Engineer: The target is a plasmid stabilization protein from Hyphomicrobiales.

Target sequence: MIVVLTNEAKADLERIGDFIAADNPRRAETFIAELLDRCLRLAEMPQAYPLIPRYEQSGIRRRPYENYLVFYRVTQTRVEILHILNGAQDYESILFPQS

Starting minibinder sequence: QQQQQQDDDDDEPTWEELVALARALLRFLRDDDDGPEEFARIMDQIRRAIDSSPDPQEFSLLRFIIDLIARLYQRRLRRERRR

The two are predicted to dock like this:
């Protein structure tokens, strides 16, 4: 099973990397590499992490890593990383906009 | 009925091989005092493995991540070389 990033998740990673690099350039490199490893490991047990409470029908799961949550969905052929957001954000408004 | 030989392409990377390369990059960044030459060798190895794939979208995560890491690495090197 293959793991892919959406364009939104790519933008999230760029922001996180640049944010950390402002204070600690070496940590930005290792943090992004650690996230890569965690994202790849999702393919080993794609359903190990819980669905978002109250939005279970979306099929979106969240995996914590430090202060961030990796939001992903499992399809028949792949794990799709949808967003990587700080757990303190109002991420429900980002994932489930009410328009 | 028997399946024929050659269900694996000899030149194409498996997902497990790319995972192993990604973990080697992580070990390099964490543990080795590195040099830009060794960083470049590891990145070349990963890029060549990705470029061998007939469907590059299947490895888009790895490609994006290593490009981001390379950008951050080069930015750090420029700071360290300023004298």
């Amino acid at each position: 099973m293959i793991v892919v990033l959406t364009n939104e998740a790519k933008a999230d990673l760029e922001r996180i990397g640049d944010f950390i690099a402002a204070d600690n350039p070496r940590r930005a490199e290792t943090f992004i590499a650690e996230l890569l490893d965690r994202c790849l490991r999702l393919a080993e047990m794609p359903q190990a992490y819980p669905l978002i409470p109250r939005y279970e029908q979306s099929g979106i799961r969240r995996r914590p890593y430090e202060n961030y949550l990796v939001f992903y969905r499992v399809t028949q052929t792949r794990v799709e990383i949808l967003h990587i957001l700080n757990g303190a954000q109002d991420y429900e408004s980002i994932l489930f906009p009410q328009s | 009925q028997q399946q024929q030989q050659q269900d694996d392409d000899d030149d194409e990377p498996t997902w497990e091989e790319l995972v192993a390369l990604a973990r080697a990059l992580l070990r390099f960044l964490r543990d080795d005092d590195d040099g830009p030459e060794e960083f470049a060798r590891i990145m070349d190895q990963i890029r060549r493995a990705i470029d061998s794939s007939p469907d590059p979208q299947e490895f888009s995560l790895l490609r994006f991540i290593i490009d981001l890491i390379a950008r951050l690495y080069q930015r750090r090197l420029r700071r360290e070389r300023r004298r």

All structures and binding outcomes here are computed predictions, not measurements.

The first mutant is I65A, in binder helix 3, where the isoleucine rests against target I32 and L36. Is it worth pursuing for binding?

Analyst: Yes, it is predicted to bind better, and it becomes the template. A65 keeps only target L36, but binder W15 now reaches target A43, and binder L61 reaches target C39. A smaller side chain may let the helices settle closer to the target.

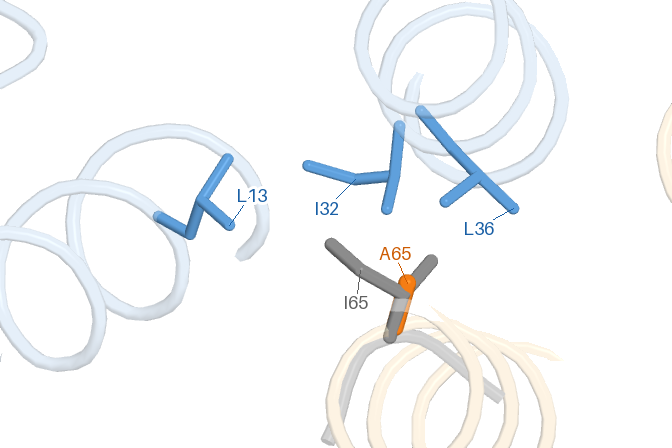
I65A, with the old side chain gray, the new one orange, and target L13, I32 and L36 blue. Here and below, any dashes link polar atoms that lie close in one sampled model; the text counts only contacts that most of the models share.

Engineer: Next is D11A/W15Q/L62I/F64A. Loop residue D11 has no lasting contact, and W15 in helix 1 touches target L40 and A43. In helix 3, L62 meets target L36, and F64 covers target L5, K10, L13 and E14. What's the binding verdict?

Analyst: Favorable: stronger predicted binding, so these substitutions join I65A in the template. Q15 hydrogen-bonds to the backbone of target L40, I62 keeps target L36, A64 touches only target K10, and A11 stays free. Binder S60 gains a hydrogen bond to the backbone of target L5, and binder L61 adds target I81. Shedding bulky rings may improve the fit, though no single substitution can take the credit.

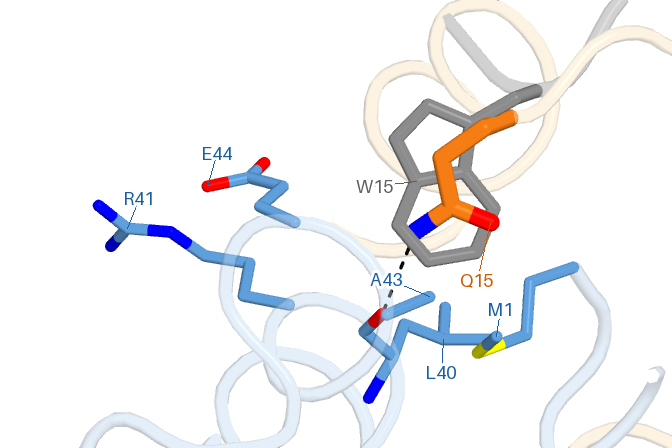
W15Q beside target M1, L40, R41, A43 and E44.

Engineer: L18 in binder helix 1 only grazes target L40. What's the likely effect of L18R?

Analyst: A predicted loss in binding. R18 just brushes target I2, while binder I62 picks up target L40. The cost may come from putting a charge beside a hydrophobic patch with no partner to balance it.

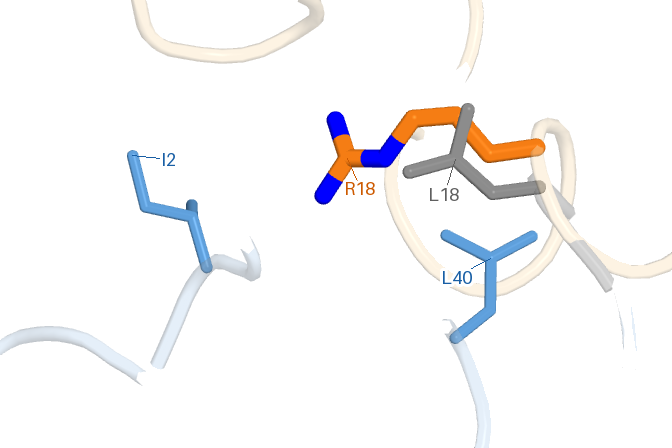
L18R with target I2 and L40.

Engineer: A22, also in binder helix 1, touches target L36. Does A22V hold onto the target as well as the template does?

Analyst: Yes, about as well in the prediction, so the template stays. V22 contacts target L36, D37 and L40, and binder I62 also reaches that L40. Valine seems to fit, but its extra contacts bring no clear benefit.

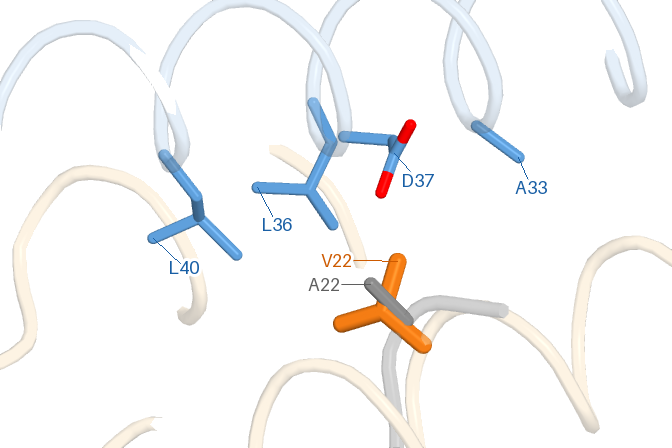
A22V with target A33, L36, D37 and L40.

Engineer: D8, in the binder's opening loop, has no stable target contact. Is D8L a stronger binder than the template, or a weaker one?

Analyst: Neither; its computed binding is about equivalent. L8 finds no lasting partner either, which probably explains why swapping a charge for a hydrophobic group matters so little.

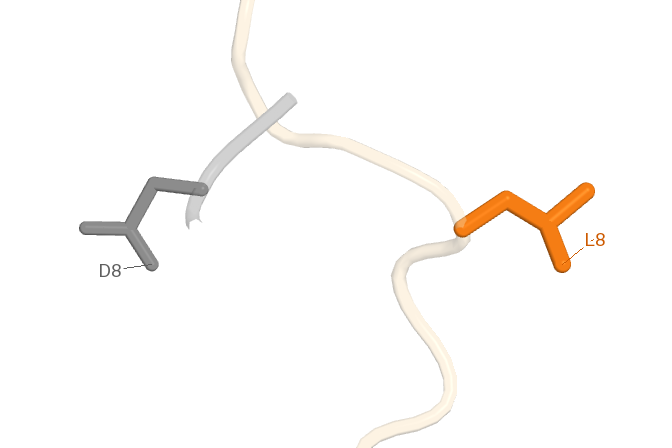
D8L, with the old binder laid onto the new pose and no target residue near enough to draw.

Engineer: L61F/L72K/R75L/R76A changes binder helix 3. L61 nestles among target V3, L5, L36, C39, L40 and I81, and L72 lies on target G17 and A28. R75 forms a salt bridge with target D18. R76 forms one with target E29 and touches target P25 and the like-charged R26. Is this mutant worth pursuing?

Analyst: No, it is predicted to bind far worse, with no reliable pose from which to read contacts. Crowding at position 61, charge at 72 and the removal of salt bridges could all contribute.

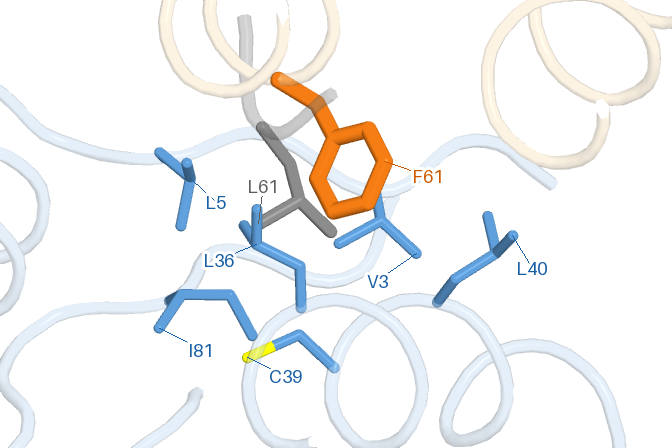
L61F among target V3, L5, L36, C39, L40 and I81.

Engineer: Y73 in binder helix 3 leans on target E29. What's the verdict on Y73F?

Analyst: Indifferent: no real change in predicted binding. F73 still leans on target E29, and binder R30 adds packing against target E34. The hydroxyl appears dispensable.

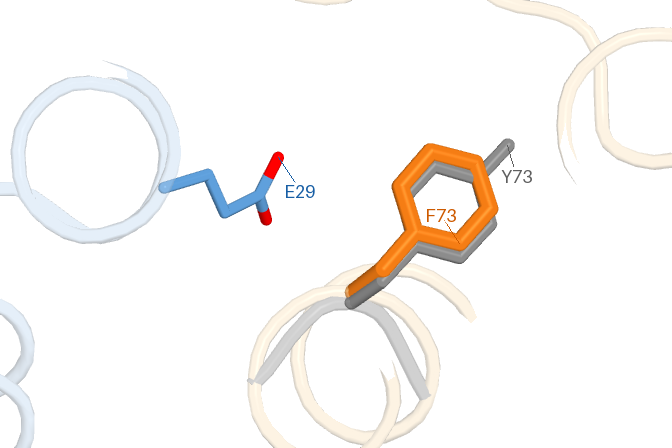
Y73F beside target E29.

Engineer: Consider Q57R/A65G/Y73R/R75A. Loop residue Q57 skims target V4 and R78. In helix 3, A65 touches target L36, Y73 touches target E29, and R75 pairs with target D18. What's the likely effect?

Analyst: No real change is predicted. R57 skims target V4, R78 and E80, and G65 only brushes target L13 and I32. R73 forms a salt bridge with target E29, while A75 loses contact. Binder Q15, V19 and R30 gain packing against target A43, R41 and E34, respectively. Gains may offset losses, or each change may matter little.

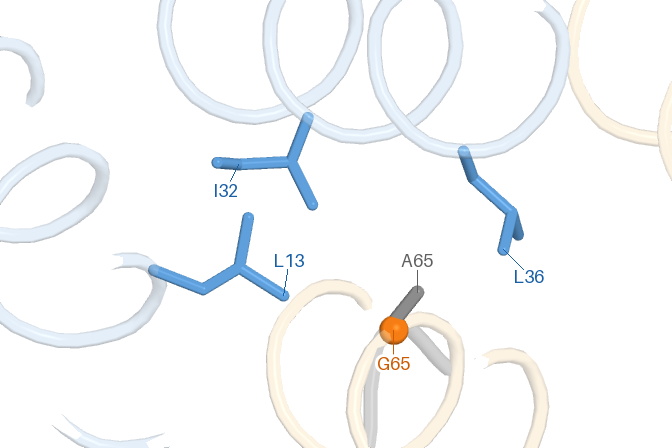
A65G with target L13, I32 and L36.

Engineer: In R30F/A64I/L72M/E80Q, the original R30 in helix 1 pairs with target E34. In helix 3, A64 touches target K10, L72 covers target G17 and A28, and E80 grazes target R26. Does this mutant hold on as well as the template?

Analyst: No, it is predicted to hold on far less well, and its placement is too uncertain to describe. Losing a salt bridge while adding a branched side chain at position 64 might be responsible, but the substitutions cannot be separated.

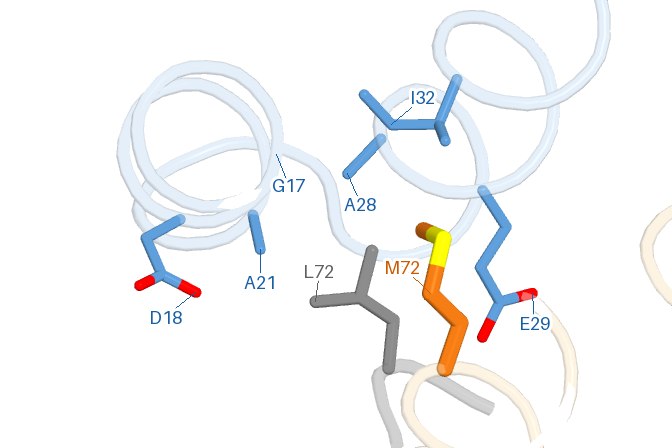
L72M with target G17, D18, A21, A28, E29 and I32.

Engineer: D67 in binder helix 3 has no consistent target partner. Is D67G stronger or weaker than the template?

Analyst: Neither; modelled binding is about the same. G67 also lacks a partner, and binder I62 shifts from target L36 to L40. Glycine often destabilizes helices, but seems tolerated here.

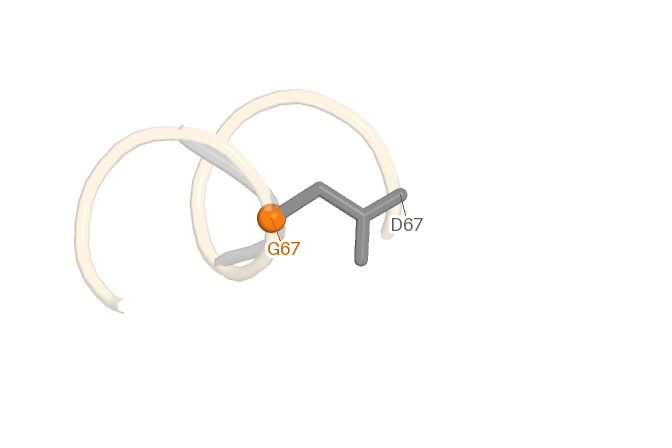
D67G, with no target residue close enough to show.

Engineer: Binder loop residue D55 makes a salt bridge with target R78. Is D55R worth pursuing?

Analyst: Not for binding, which is essentially unchanged in the prediction. R55 has no lasting contact, while binder Q15 gains target A43 and binder V19 gains target R41. Since even charge reversal is tolerated, that bridge probably contributes little.

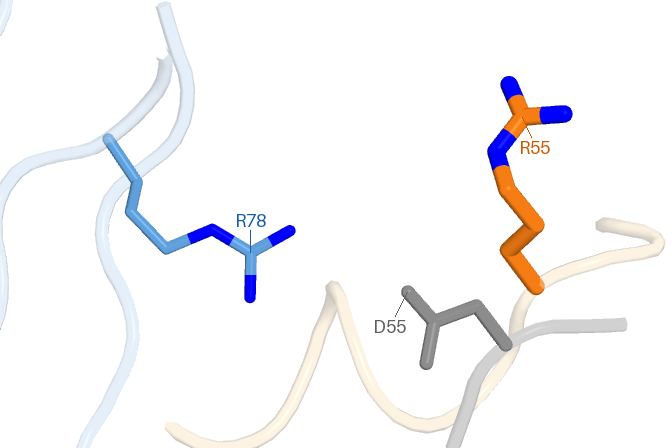
D55R beside target R78.

Engineer: E58 in binder helix 3 sits against target I2. What's the binding verdict on E58Q?

Analyst: Indifferent: predicted binding hardly moves. Q58 keeps the contact with target I2, which presumably needs no charge and suits either of these similarly shaped side chains.

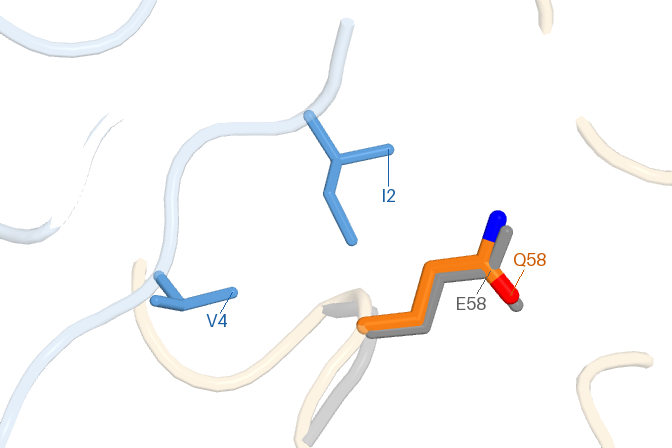
E58Q with target I2 and V4.

Engineer: V19I/A22I/L29V/R30I lies along binder helix 1. V19 touches target L40, A22 touches target L36, L29 touches target E29, and R30 pairs with target E34. What's the likely effect?

Analyst: A loss in computed binding. I19 only grazes target L40, and I22 and V29 lose steady contact. I30 touches target T30 and hydrogen-bonds through its backbone to target R26. Binder R23 and I62 gain target L40, and binder D33 gains target R26, but binder Q15 loses its hydrogen bond and binder L26 loses target T30 and E34. So many beta-branched residues, which fit helices less comfortably, may shift how this helix sits.

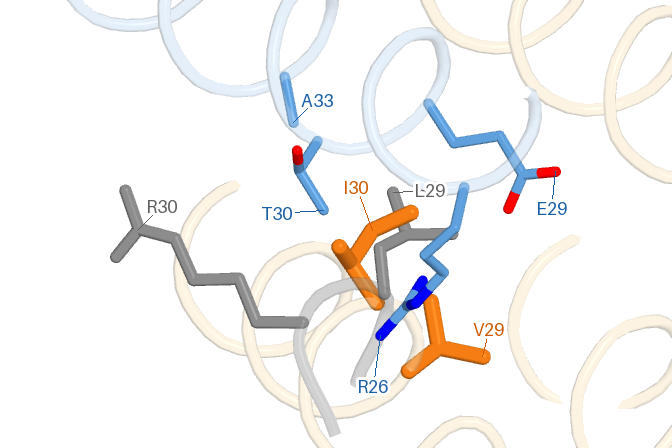
R30I and L29V with target R26, E29, T30 and A33, the old binder laid onto the new pose.

Engineer: Now take L29I/S60L/I69Q/R71P. L29 in helix 1 touches target E29. In helix 3, S60 bonds to the backbone of target L5, I69 rests on target I32 and A33, and R71 pairs with target D18. Does the mutant hold on as well as the template?

Analyst: No, predicted binding is far weaker, and no dependable pose emerges. Proline may disrupt helix 3, leucine cannot make serine's side-chain hydrogen bond, and glutamine makes a hydrophobic contact polar. Any of these could matter.

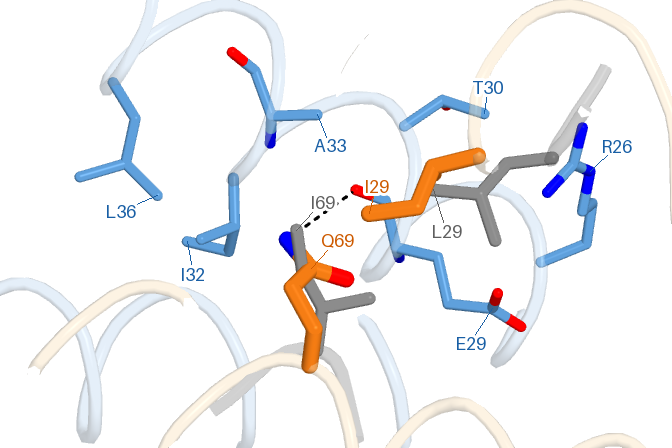
L29I and I69Q with target R26, E29, T30, I32, A33 and L36.

Engineer: Q57Y changes a binder loop residue that skims target V4 and R78. Is this a stronger binder than the template, or a weaker one?

Analyst: Neither; it is predicted to be about equivalent. Y57 only grazes target V4, and binder R30 adds packing against target E34. The ring seems to find little to grip at this edge.

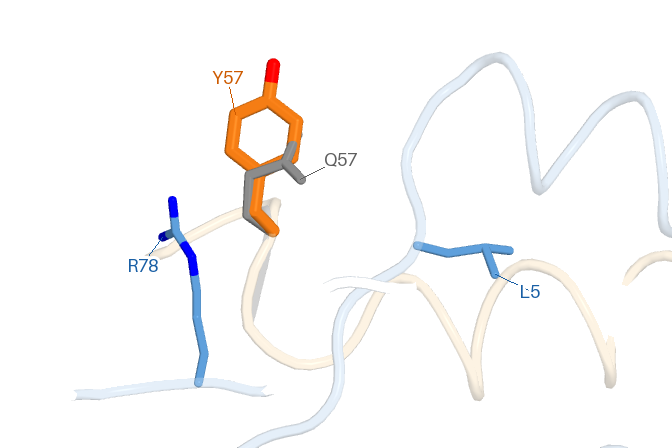
Q57Y with target L5 and R78.

Engineer: For L26A/I62L/A64F/Y73R, L26 in helix 1 spans target T30, A33 and E34. In helix 3, I62, A64 and Y73 touch target L36, K10 and E29, respectively. Is this mutant worth pursuing?

Analyst: No, it is predicted to bind worse. A26 keeps only target A33, L62 keeps target L36, and F64 again covers target L5, K10, L13 and E14. Binder R73 and D34 gain salt bridges to target E29 and R26, and binder R79 bonds to the backbone of target A21. However, binder S60 loses its bond to target L5, and binder L61 loses target I81. Both contacts arrive in the mutant containing L62I/F64A and vanish in this reversal, so the original pair may hold helix 3 away, though both mutants carry other substitutions.

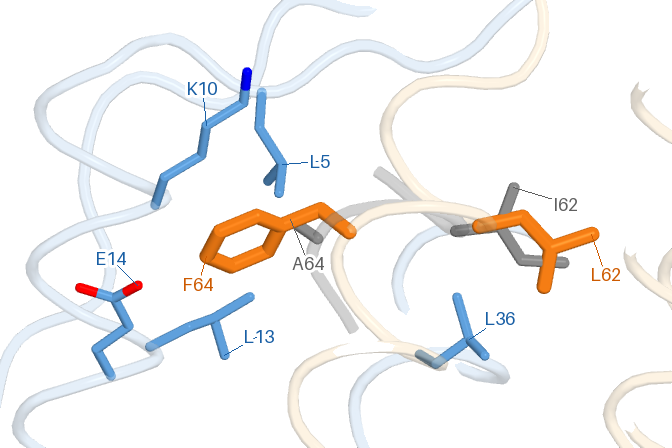
A64F and I62L with target L5, K10, L13, E14 and L36.

Engineer: In D55E/L61F/I62F/R71Y, loop residue D55 originally pairs with target R78. In helix 3, L61 fills the pocket of target V3, L5, L36, C39, L40 and I81, I62 touches target L36, and R71 pairs with target D18. What's the verdict?

Analyst: Unfavorable: weaker predicted binding. F61 loses target L40 and I81, and F62 moves onto target L40. E55 has no lasting contact, and Y71 merely brushes target D18. Phenylalanine may fit the pocket less well than leucine, though the other substitutions could share the blame.

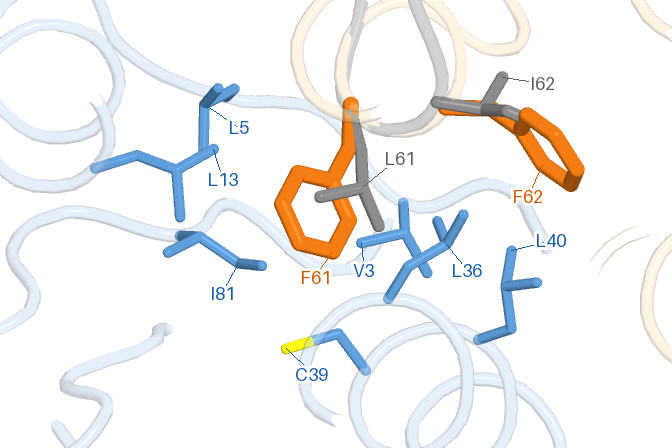
L61F and I62F with target V3, L5, L13, L36, C39, L40 and I81.

Engineer: With L26F/L29I/L68Y/Y73L, L26 in helix 1 starts on target T30, A33 and E34, and L68 in helix 3 on target L13, E14 and I32. Binder L29 and Y73 both touch target E29. What's the likely effect?

Analyst: A large predicted loss. F26 shifts to target A33, L36, D37 and L40. I29 touches target E29, T30 and A33, and its backbone bonds to target R26. Y68 hydrogen-bonds to target E14 and D18 and touches target G17 and I32, while L73 scarcely reaches target E29. Binder Q15 loses its hydrogen bond, A22 its contact with target L36, and R30 its salt bridge. The larger rings may displace the helices, outweighing the new contacts.

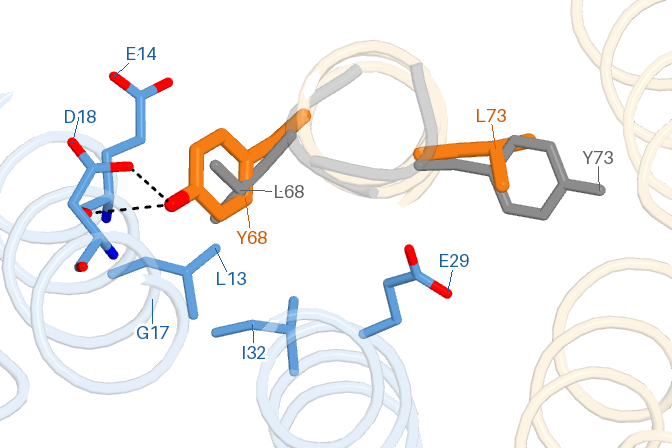
L68Y and Y73L with target L13, E14, G17, D18, E29 and I32.

Engineer: Which design is best overall?

Analyst: The template carrying D11A/W15Q/L62I/F64A/I65A, which is predicted to bind far better than the start.

Its sequence: QQQQQQDDDDAEPTQEELVALARALLRFLRDDDDGPEEFARIMDQIRRAIDSSPDPQEFSLIRAAIDLIARLYQRRLRRERRR

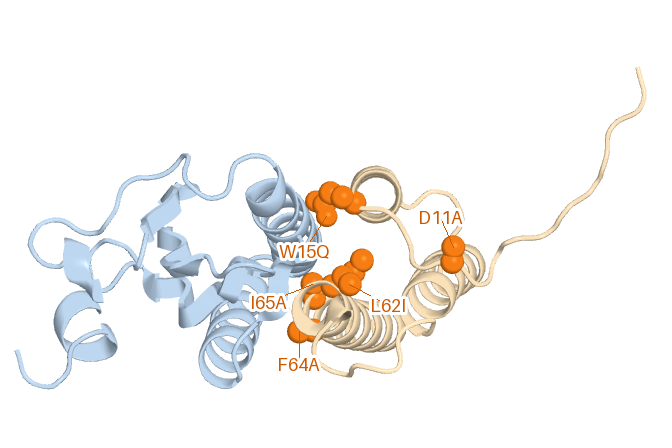
The final complex, with the target pale blue, the binder pale orange and side chains that differ from the start as orange spheres.

Engineer: What does this target want from a binder?

Analyst: The predictions favor a close-fitting aliphatic core. Binder L61 occupies the pocket around target V3, L5, L36 and L40, supported by binder V19, L26, I62, L68, I69 and L72. They favor a small residue at binder position 65, and probably at 64, with alanine or valine at 22. Binder Q15 and S60 supply hydrogen bonds to the target backbone, while binder R23, R30, R71 and R76 meet target D37, E34, D18 and E29.

Binder positions 8, 55, 57, 58, 67 and 73 tolerate the single substitutions tried, without predicted gain. Arginine at 18 is disfavored. So, with less certainty because they come in combinations, are aromatic rings at 26, 61, 62, 64 and 68, heavy beta-branching along helix 1, and proline in helix 3.